Design review of a minibinder against a Parabacteroides DUF1835 domain-containing protein

This site on the DUF1835 domain-containing protein from Parabacteroides mixes aromatic and aliphatic side chains with charges of both signs and exposed loop backbone. A binder has to cover the nonpolar surface while compensating the polar groups it shields from water.

The target sequence is: MDKTLHIASEPSGIGTIKLFFKRSGINDKVLVFENTLKHASLSPIKDLNNEGLKKRSQSLEKLIGKHHFPDSHLITLQDFIKYDFDKYDNIVVWHGNDVDGRLFFYMACSLIKGQLYEADTTEIKVLFPHLEQNPFILPLACCSIDNIAVLYDKIKHISDDQKKEYALLWEKWSQSDAPIRIINKENAIQEVEEDYFDESILSNCTNEFRNVARVIGETLYDSNFLIGDSFLHIRVIDLIARKKLSAQENEKFTQEIATSNLSDKNKIVINGVNVTELRFFSIKKL

The starting 64-residue minibinder is: MIVRILNEQLGNIEDEEQKEEIMEKIEEIKKEAEEKGADAAILLLTEFDGKYTLDVEELFEPRQ

A model of the two together, with the target as the first chain:
Amino acid sequence: MDKTLHIASEPSGIGTIKLFFKRSGINDKVLVFENTLKHASLSPIKDLNNEGLKKRSQSLEKLIGKHHFPDSHLITLQDFIKYDFDKYDNIVVWHGNDVDGRLFFYMACSLIKGQLYEADTTEIKVLFPHLEQNPFILPLACCSIDNIAVLYDKIKHISDDQKKEYALLWEKWSQSDAPIRIINKENAIQEVEEDYFDESILSNCTNEFRNVARVIGETLYDSNFLIGDSFLHIRVIDLIARKKLSAQENEKFTQEIATSNLSDKNKIVINGVNVTELRFFSIKKL
Amino acid sequence: MIVRILNEQLGNIEDEEQKEEIMEKIEEIKKEAEEKGADAAILLLTEFDGKYTLDVEELFEPRQ
């Protein structure tokens, strides 16, 4: 009996795959190697060694914050380079056609020696006739269980020649040191500056306080989900520090805020407002 | 329809039964949003004292 491993870089995408597998009686192993390759310098991990991974983590911390990195059920890039893929006859890489999905797939093609298959969200574009984004971008994390079921039936083998081509793309992009990478209108990966989304954040604010989670959600929607909410959270904090926005405590979460103030060593407080978590505060334009 | 979870902590949940329950709830919300014709749904998953809550922050109608 062939042993098959399914991998992805997004916890929620893997969670949906696990649910689909349970409902379908599929017993294949499923692992997540969480990372966000759209953010921060990649050149430190070009050689996939521990020193480079440490430098990468420090770069990420500055851009998306200390508050939460993936937890005990997540396997880091450090674990990815050490993982014994040779235990499995087949490896299926599940990925979106967003930056994180493309780069994870290229990296997997570069690292993994055995038979590779892919589940690429591009293959289910037909399920989204009402989506008015150009180009069509669907992160794996955004797939429903019904989407996963269709994508499962479209898993395809990656030829040796294709695998080599994708590995060369990893060689190219592993040299990128930009703070963020997006998919541009030409459907290509493009490097952009740290403040690229700041104007979009501000455009979703008014002179009245609005829940920051809602502002960030609107900004994600406006960007066609090209950027992470943890990154936008840090940009909002910077905009408050630069006096472009002001913050106000969200009264609904007074207990949670008090707990954070007393016990969270990584808490973030600006002008007396705890902005550590999205649910804690509202923002308005100054 | 696209669903995005803000402040995602699914990987922090060690109890697989609890994680599965949350994933089931997410799927229910996805279906309800599709029935309403939404382009996207923004969800917020939060934790306090070991209890996870999932809220819909916003539903987006198709643009134009």

All structures and binding changes here come from a structure prediction model's assessment of each variant, and none is measured. Each variant is made from, and compared with, the best design so far, called the parent sequence.

The first variant is E27R/R63G. Binder E27, in the helix, lies against target S144 and I145 and hydrogen bonds to the I145 backbone, while binder R63 touches target Y221 and forms a salt bridge with D222. The variant scores below the parent sequence and is dropped. R27 sits near target R23, G63 has no stable contact, and binder M23 and E24 lose their packing. Charge repulsion may displace the helix, though losing R63 could also matter.

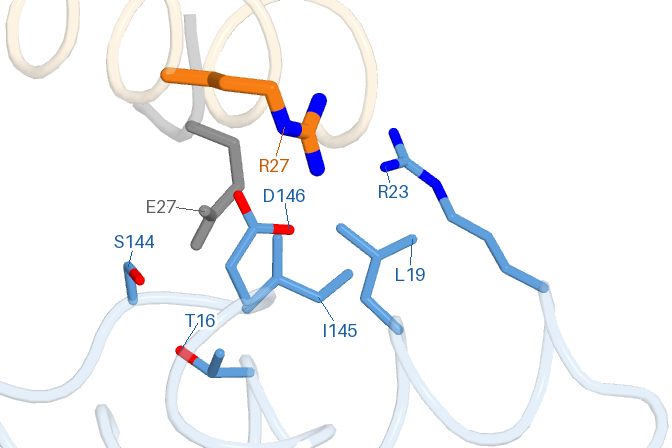
E27R near target R23, S144 and I145, with the old side chain gray, the new one orange and target residues blue. Each close-up shows one of several predicted models, with close polar atoms joined by dashes; a bond that most other predictions lack is treated as absent in the text.

I13F/L44E changes a binder loop residue with no lasting contact and a second-strand leucine that grazes target A213 and R279. The predicted effect is positive, and both swaps are kept. F13 still has no steady partner, and E44 only brushes target A213, L278 and R279, so the contacts do not explain the gain.

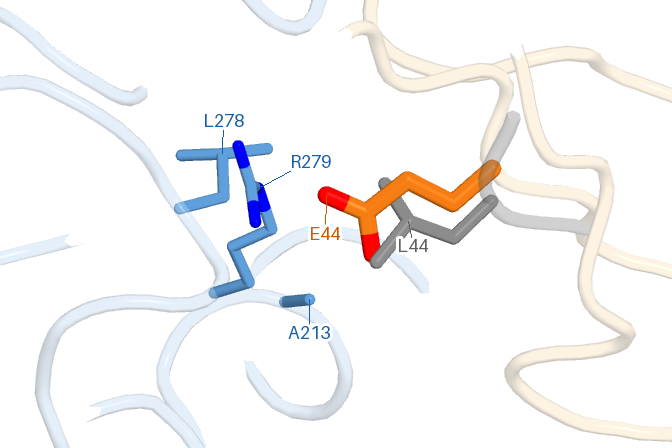
L44E beside target A213, L278 and R279.

E44A/F60W trims that glutamate and enlarges binder F60, which rests against target E218 and Y221 from the third strand. The modelled interface deteriorates sharply, and the parent sequence stands. Neither new residue holds a contact. The bulkier indole may not fit where the phenyl ring does, although the alanine's share is unknown.

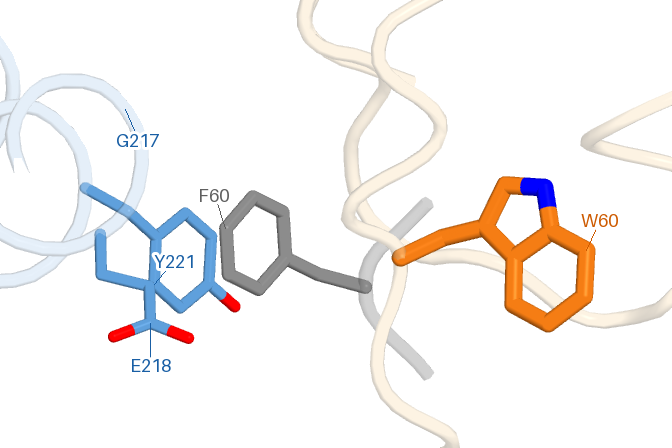
F60W beside target G217, E218 and Y221.

In R4Y/K19E, the binder's first-strand arginine starts against target C142 and F225, and its helical lysine has no regular partner. The pair is predicted to boost binding and is carried forward. Y4 meets target L220 and F225 and hydrogen bonds to both the side chain and backbone of D229, while E19 forms a salt bridge with target K18. Tyrosine plausibly suits a nonpolar patch with a polar edge, but either swap could supply the gain.

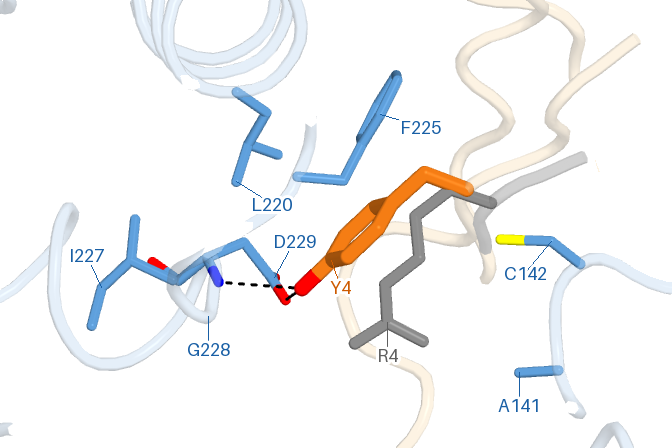
R4Y among target C142, L220, F225 and D229.

Y4K/D39Y replaces that tyrosine along with binder D39, a second-strand residue hydrogen bonded to target Y221. The modelled interaction gets much weaker, and neither swap is kept. K4 retains target F225 and pairs with the D229 charge, but lacks the L220 contact and the tyrosine's hydrogen bonds. Y39 touches target H130, L131 and Y221 without the old hydrogen bond. The new contacts apparently cannot replace well-aligned polar ones.

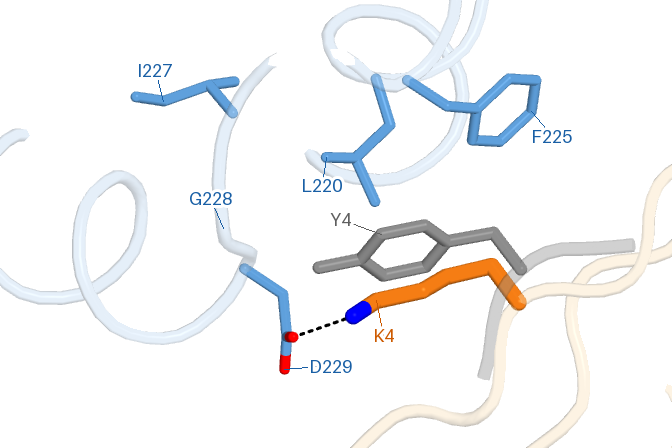
Y4K among target L220, F225 and D229.

Next comes I2H/E57R. Binder I2 nestles among target L131, C142 and F225, and binder E57, on the third strand, lies along target A213 and R214, holding the latter through a salt bridge and a backbone hydrogen bond. The predicted effect is negative, so the parent sequence stays. H2 keeps its neighbors and adds a hydrogen bond to the target I137 backbone, but R57 hardly reaches R214. Reversing the charge beside an arginine is a likely cost, and histidine may also be too polar for its patch.

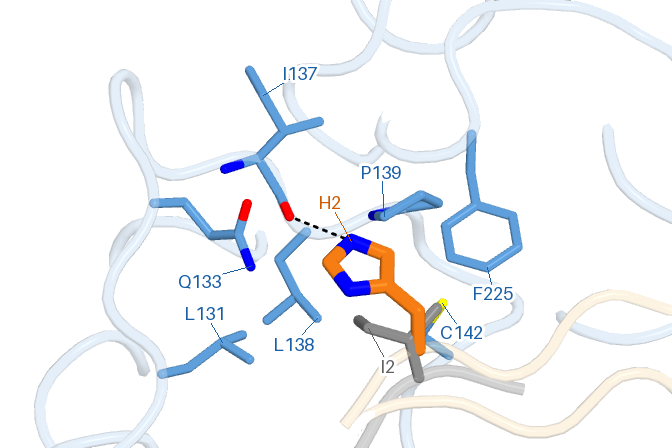
I2H among target L131, I137, C142 and F225.

E27I/E57F puts hydrophobic residues in place of the binder glutamates that engage target I145 and R214. It scores below the parent sequence and is set aside. I27 still touches I145 but cannot hydrogen bond through its side chain, and F57 keeps the packing and backbone bond without the salt bridge. Several contacts elsewhere fade, although binder E24 pairs with target R23. At least one of the replaced carboxylates seems to offer more than bulk.

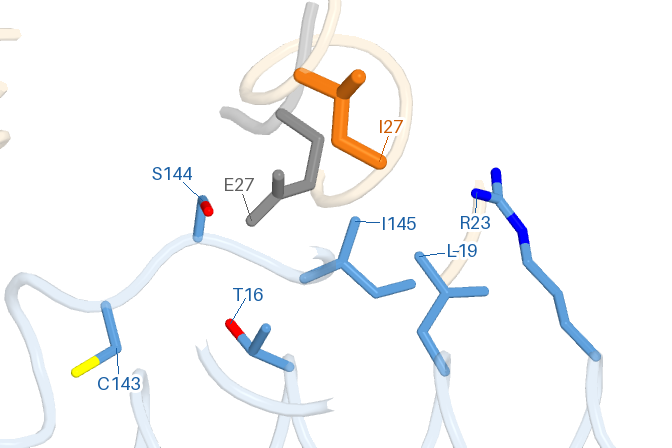
E27I near target R23, S144 and I145.

In K30R/E58N, the binder's helical lysine touches target S144 and hydrogen bonds to the C143 backbone, while its glutamate pairs with target R214 but also lies near E218. The modelled interface improves, making this the parent sequence. R30 bonds to the backbone of both target C142 and C143, and N58 bonds to the target R214 backbone and touches G217. Binder E57 also gains a bond to the R214 backbone. Added hydrogen bonding and relief of acid-to-acid repulsion are both plausible causes.

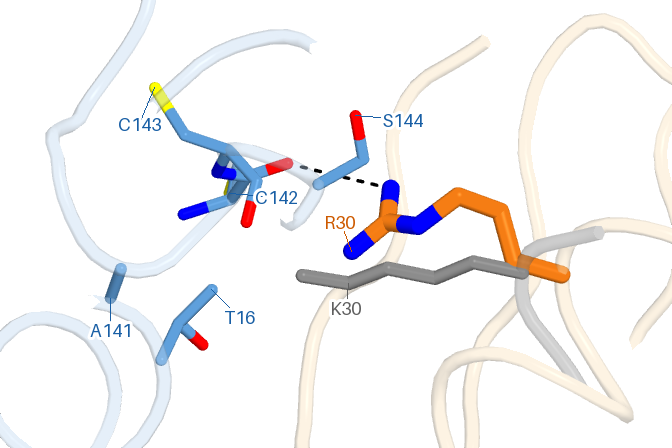
K30R beside target C142, C143 and S144.

I5F/E24L alters binder I5, which skims target D229, and binder E24, which leans on target L19. The swaps are predicted to diminish binding and are discarded. F5 reaches target S12 and L24 stays against L19, so the contacts offer no clear reason.

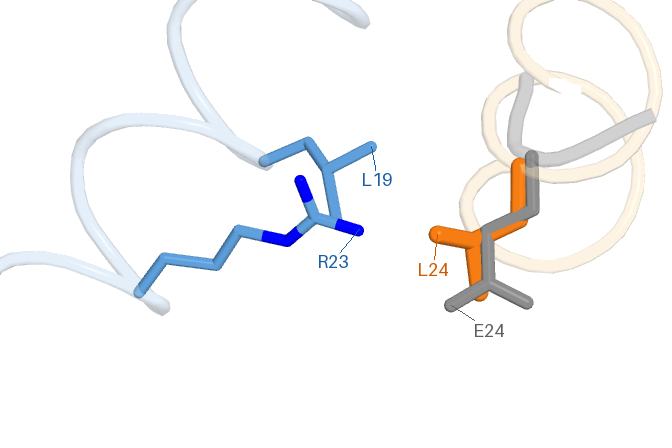
E24L beside target L19 and R23.

E57W/R63W replaces the binder's salt-bridge partner for target R214 and the tail arginine, which now touches target Y221 and bonds to its backbone. The modelled interaction gets weaker, leaving the parent sequence in place. W57 spreads over target N211, A213, R214 and R279 without the charge pair, W63 finds no stable contact, and binder E61 loses its backbone bond to Y221. Broader coverage appears not to repay the polar losses.

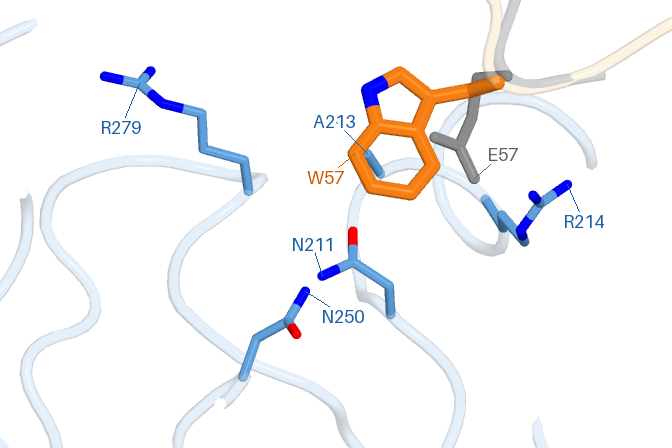
E57W among target N211, A213, R214 and R279.

M1W/R63H changes the same arginine beside target Y221, plus binder M1, which lightly touches target F128 and C142. It scores far below the parent sequence and is dropped. W1 remains peripheral, H63 hydrogen bonds to Y221 without the arginine's packing, and binder E61 again loses its bond. A loosened tail may contribute, but the contacts hardly account for so large a fall.

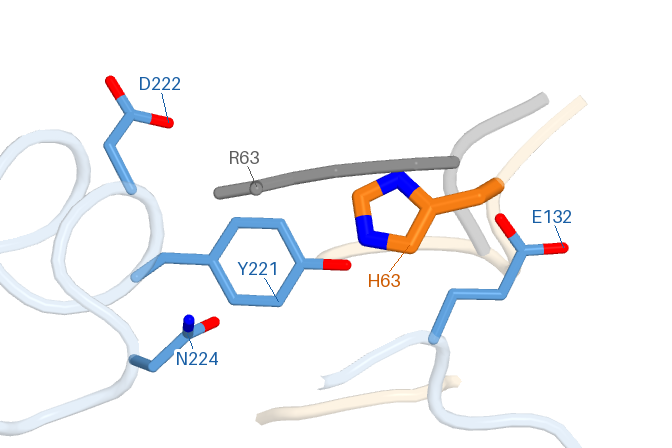
R63H near target E132, Y221 and D222.

L6F/I42F enlarges two binder strand residues: L6 sits against target A213, D229 and L278, and I42 against target G217 and F225. The predicted effect is strongly negative, and both swaps are rejected. The rings keep those neighbors and F42 adds target L220, yet binder A40 leaves F225 and binder R30 loses its bond to target C142. This suggests that extra bulk wedges apart a closely fitted region.

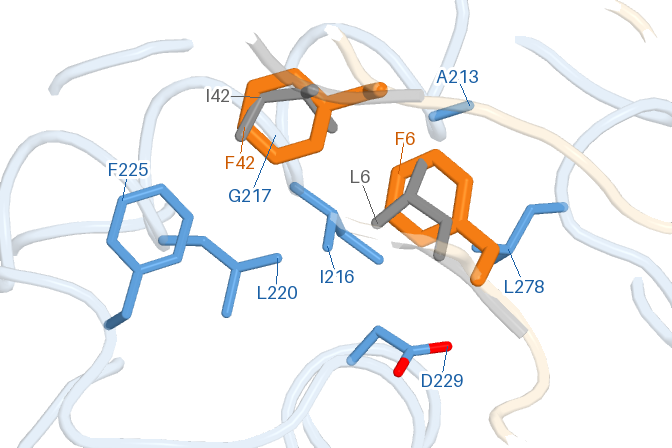
L6F/I42F among target A213, G217, L220, F225, D229 and L278.

R30K/N58W changes the binder residues bonded to the target backbone at C142 and C143 and at R214, respectively. The modelled interface deteriorates greatly, and the parent sequence is retained. K30 keeps only target S144, W58 lies against R214 without the hydrogen bond, and binder E57 loses much of its hold. Lysine is tolerated in earlier parent sequences, so crowding by tryptophan is a reasonable suspect, though it is not isolated.

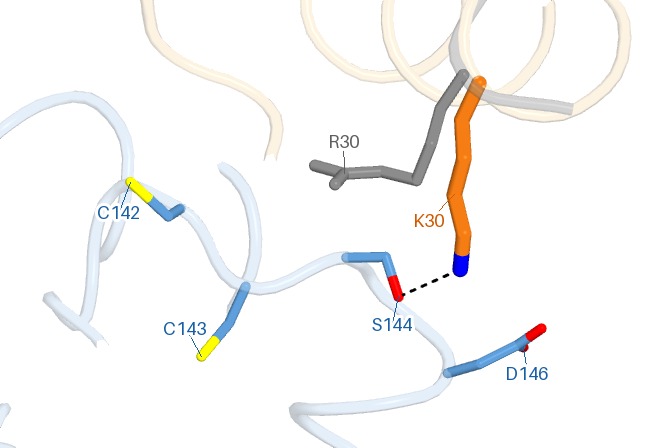
R30K beside target C142, C143, S144 and D146.

G11L/I26K changes a binder loop glycine that just reaches target P11 and a helical isoleucine with no persistent contact. The modelled interaction gets stronger, and both swaps are kept. L11 meets target S12, and K26 hydrogen bonds to target T16 and the C143 backbone. Binder F13 now settles against target P11 and V32, while binder R30 gives up its bonds to the target backbone. The gain may come from a better seated loop, from K26 taking over at C143, or both.

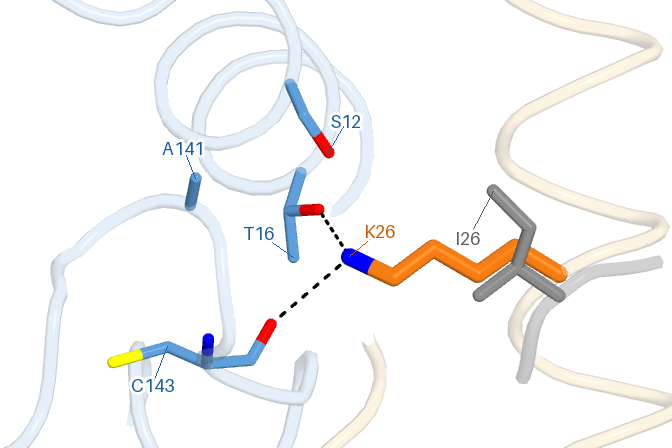
I26K among target S12, T16, A141 and C143.

This last variant is the best overall. It carries R4Y/G11L/I13F/K19E/I26K/K30R/L44E/E58N, scores far above the start and has a confidently predicted interface.

Its sequence is: MIVYILNEQLLNFEDEEQEEEIMEKKEEIRKEAEEKGADAAILELTEFDGKYTLDVENLFEPRQ

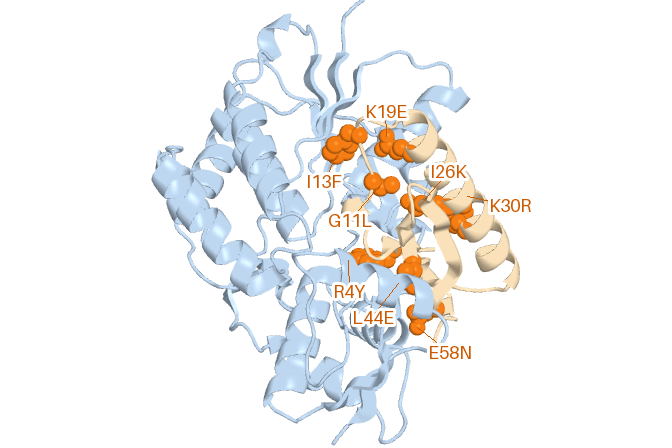
The final complex, with the target pale blue, the binder pale orange and side chains that differ from the start as orange spheres.

Because the swaps come in pairs, preferences at single positions remain inferences. The predictions favor a closely fitted nonpolar center, with binder I2, A40 and I42 around target F225, binder L6 against target L278, and binder F60 against target Y221. Tyrosine at binder position 4 links this surface to target D229. Leucine and phenylalanine at binder positions 11 and 13 extend the coverage to target P11, S12 and V32.

Around that center, the predictions favor matched polar groups. Acidic residues at binder positions 19, 27, 39 and 57 serve target K18, the I145 backbone, Y221 and R214, respectively. Long basic side chains at binder positions 26 and 30 suit the target stretch from C143 to D146, and a small neutral amide suits position 58. Arginine is worth retaining at binder position 63, since every variant replacing it scores lower, although it has no steady contact in the final model. The predictions disfavor positive charge facing target R23 or R214, larger rings in the fitted center, and hydrophobic bulk that costs a hydrogen bond or salt bridge.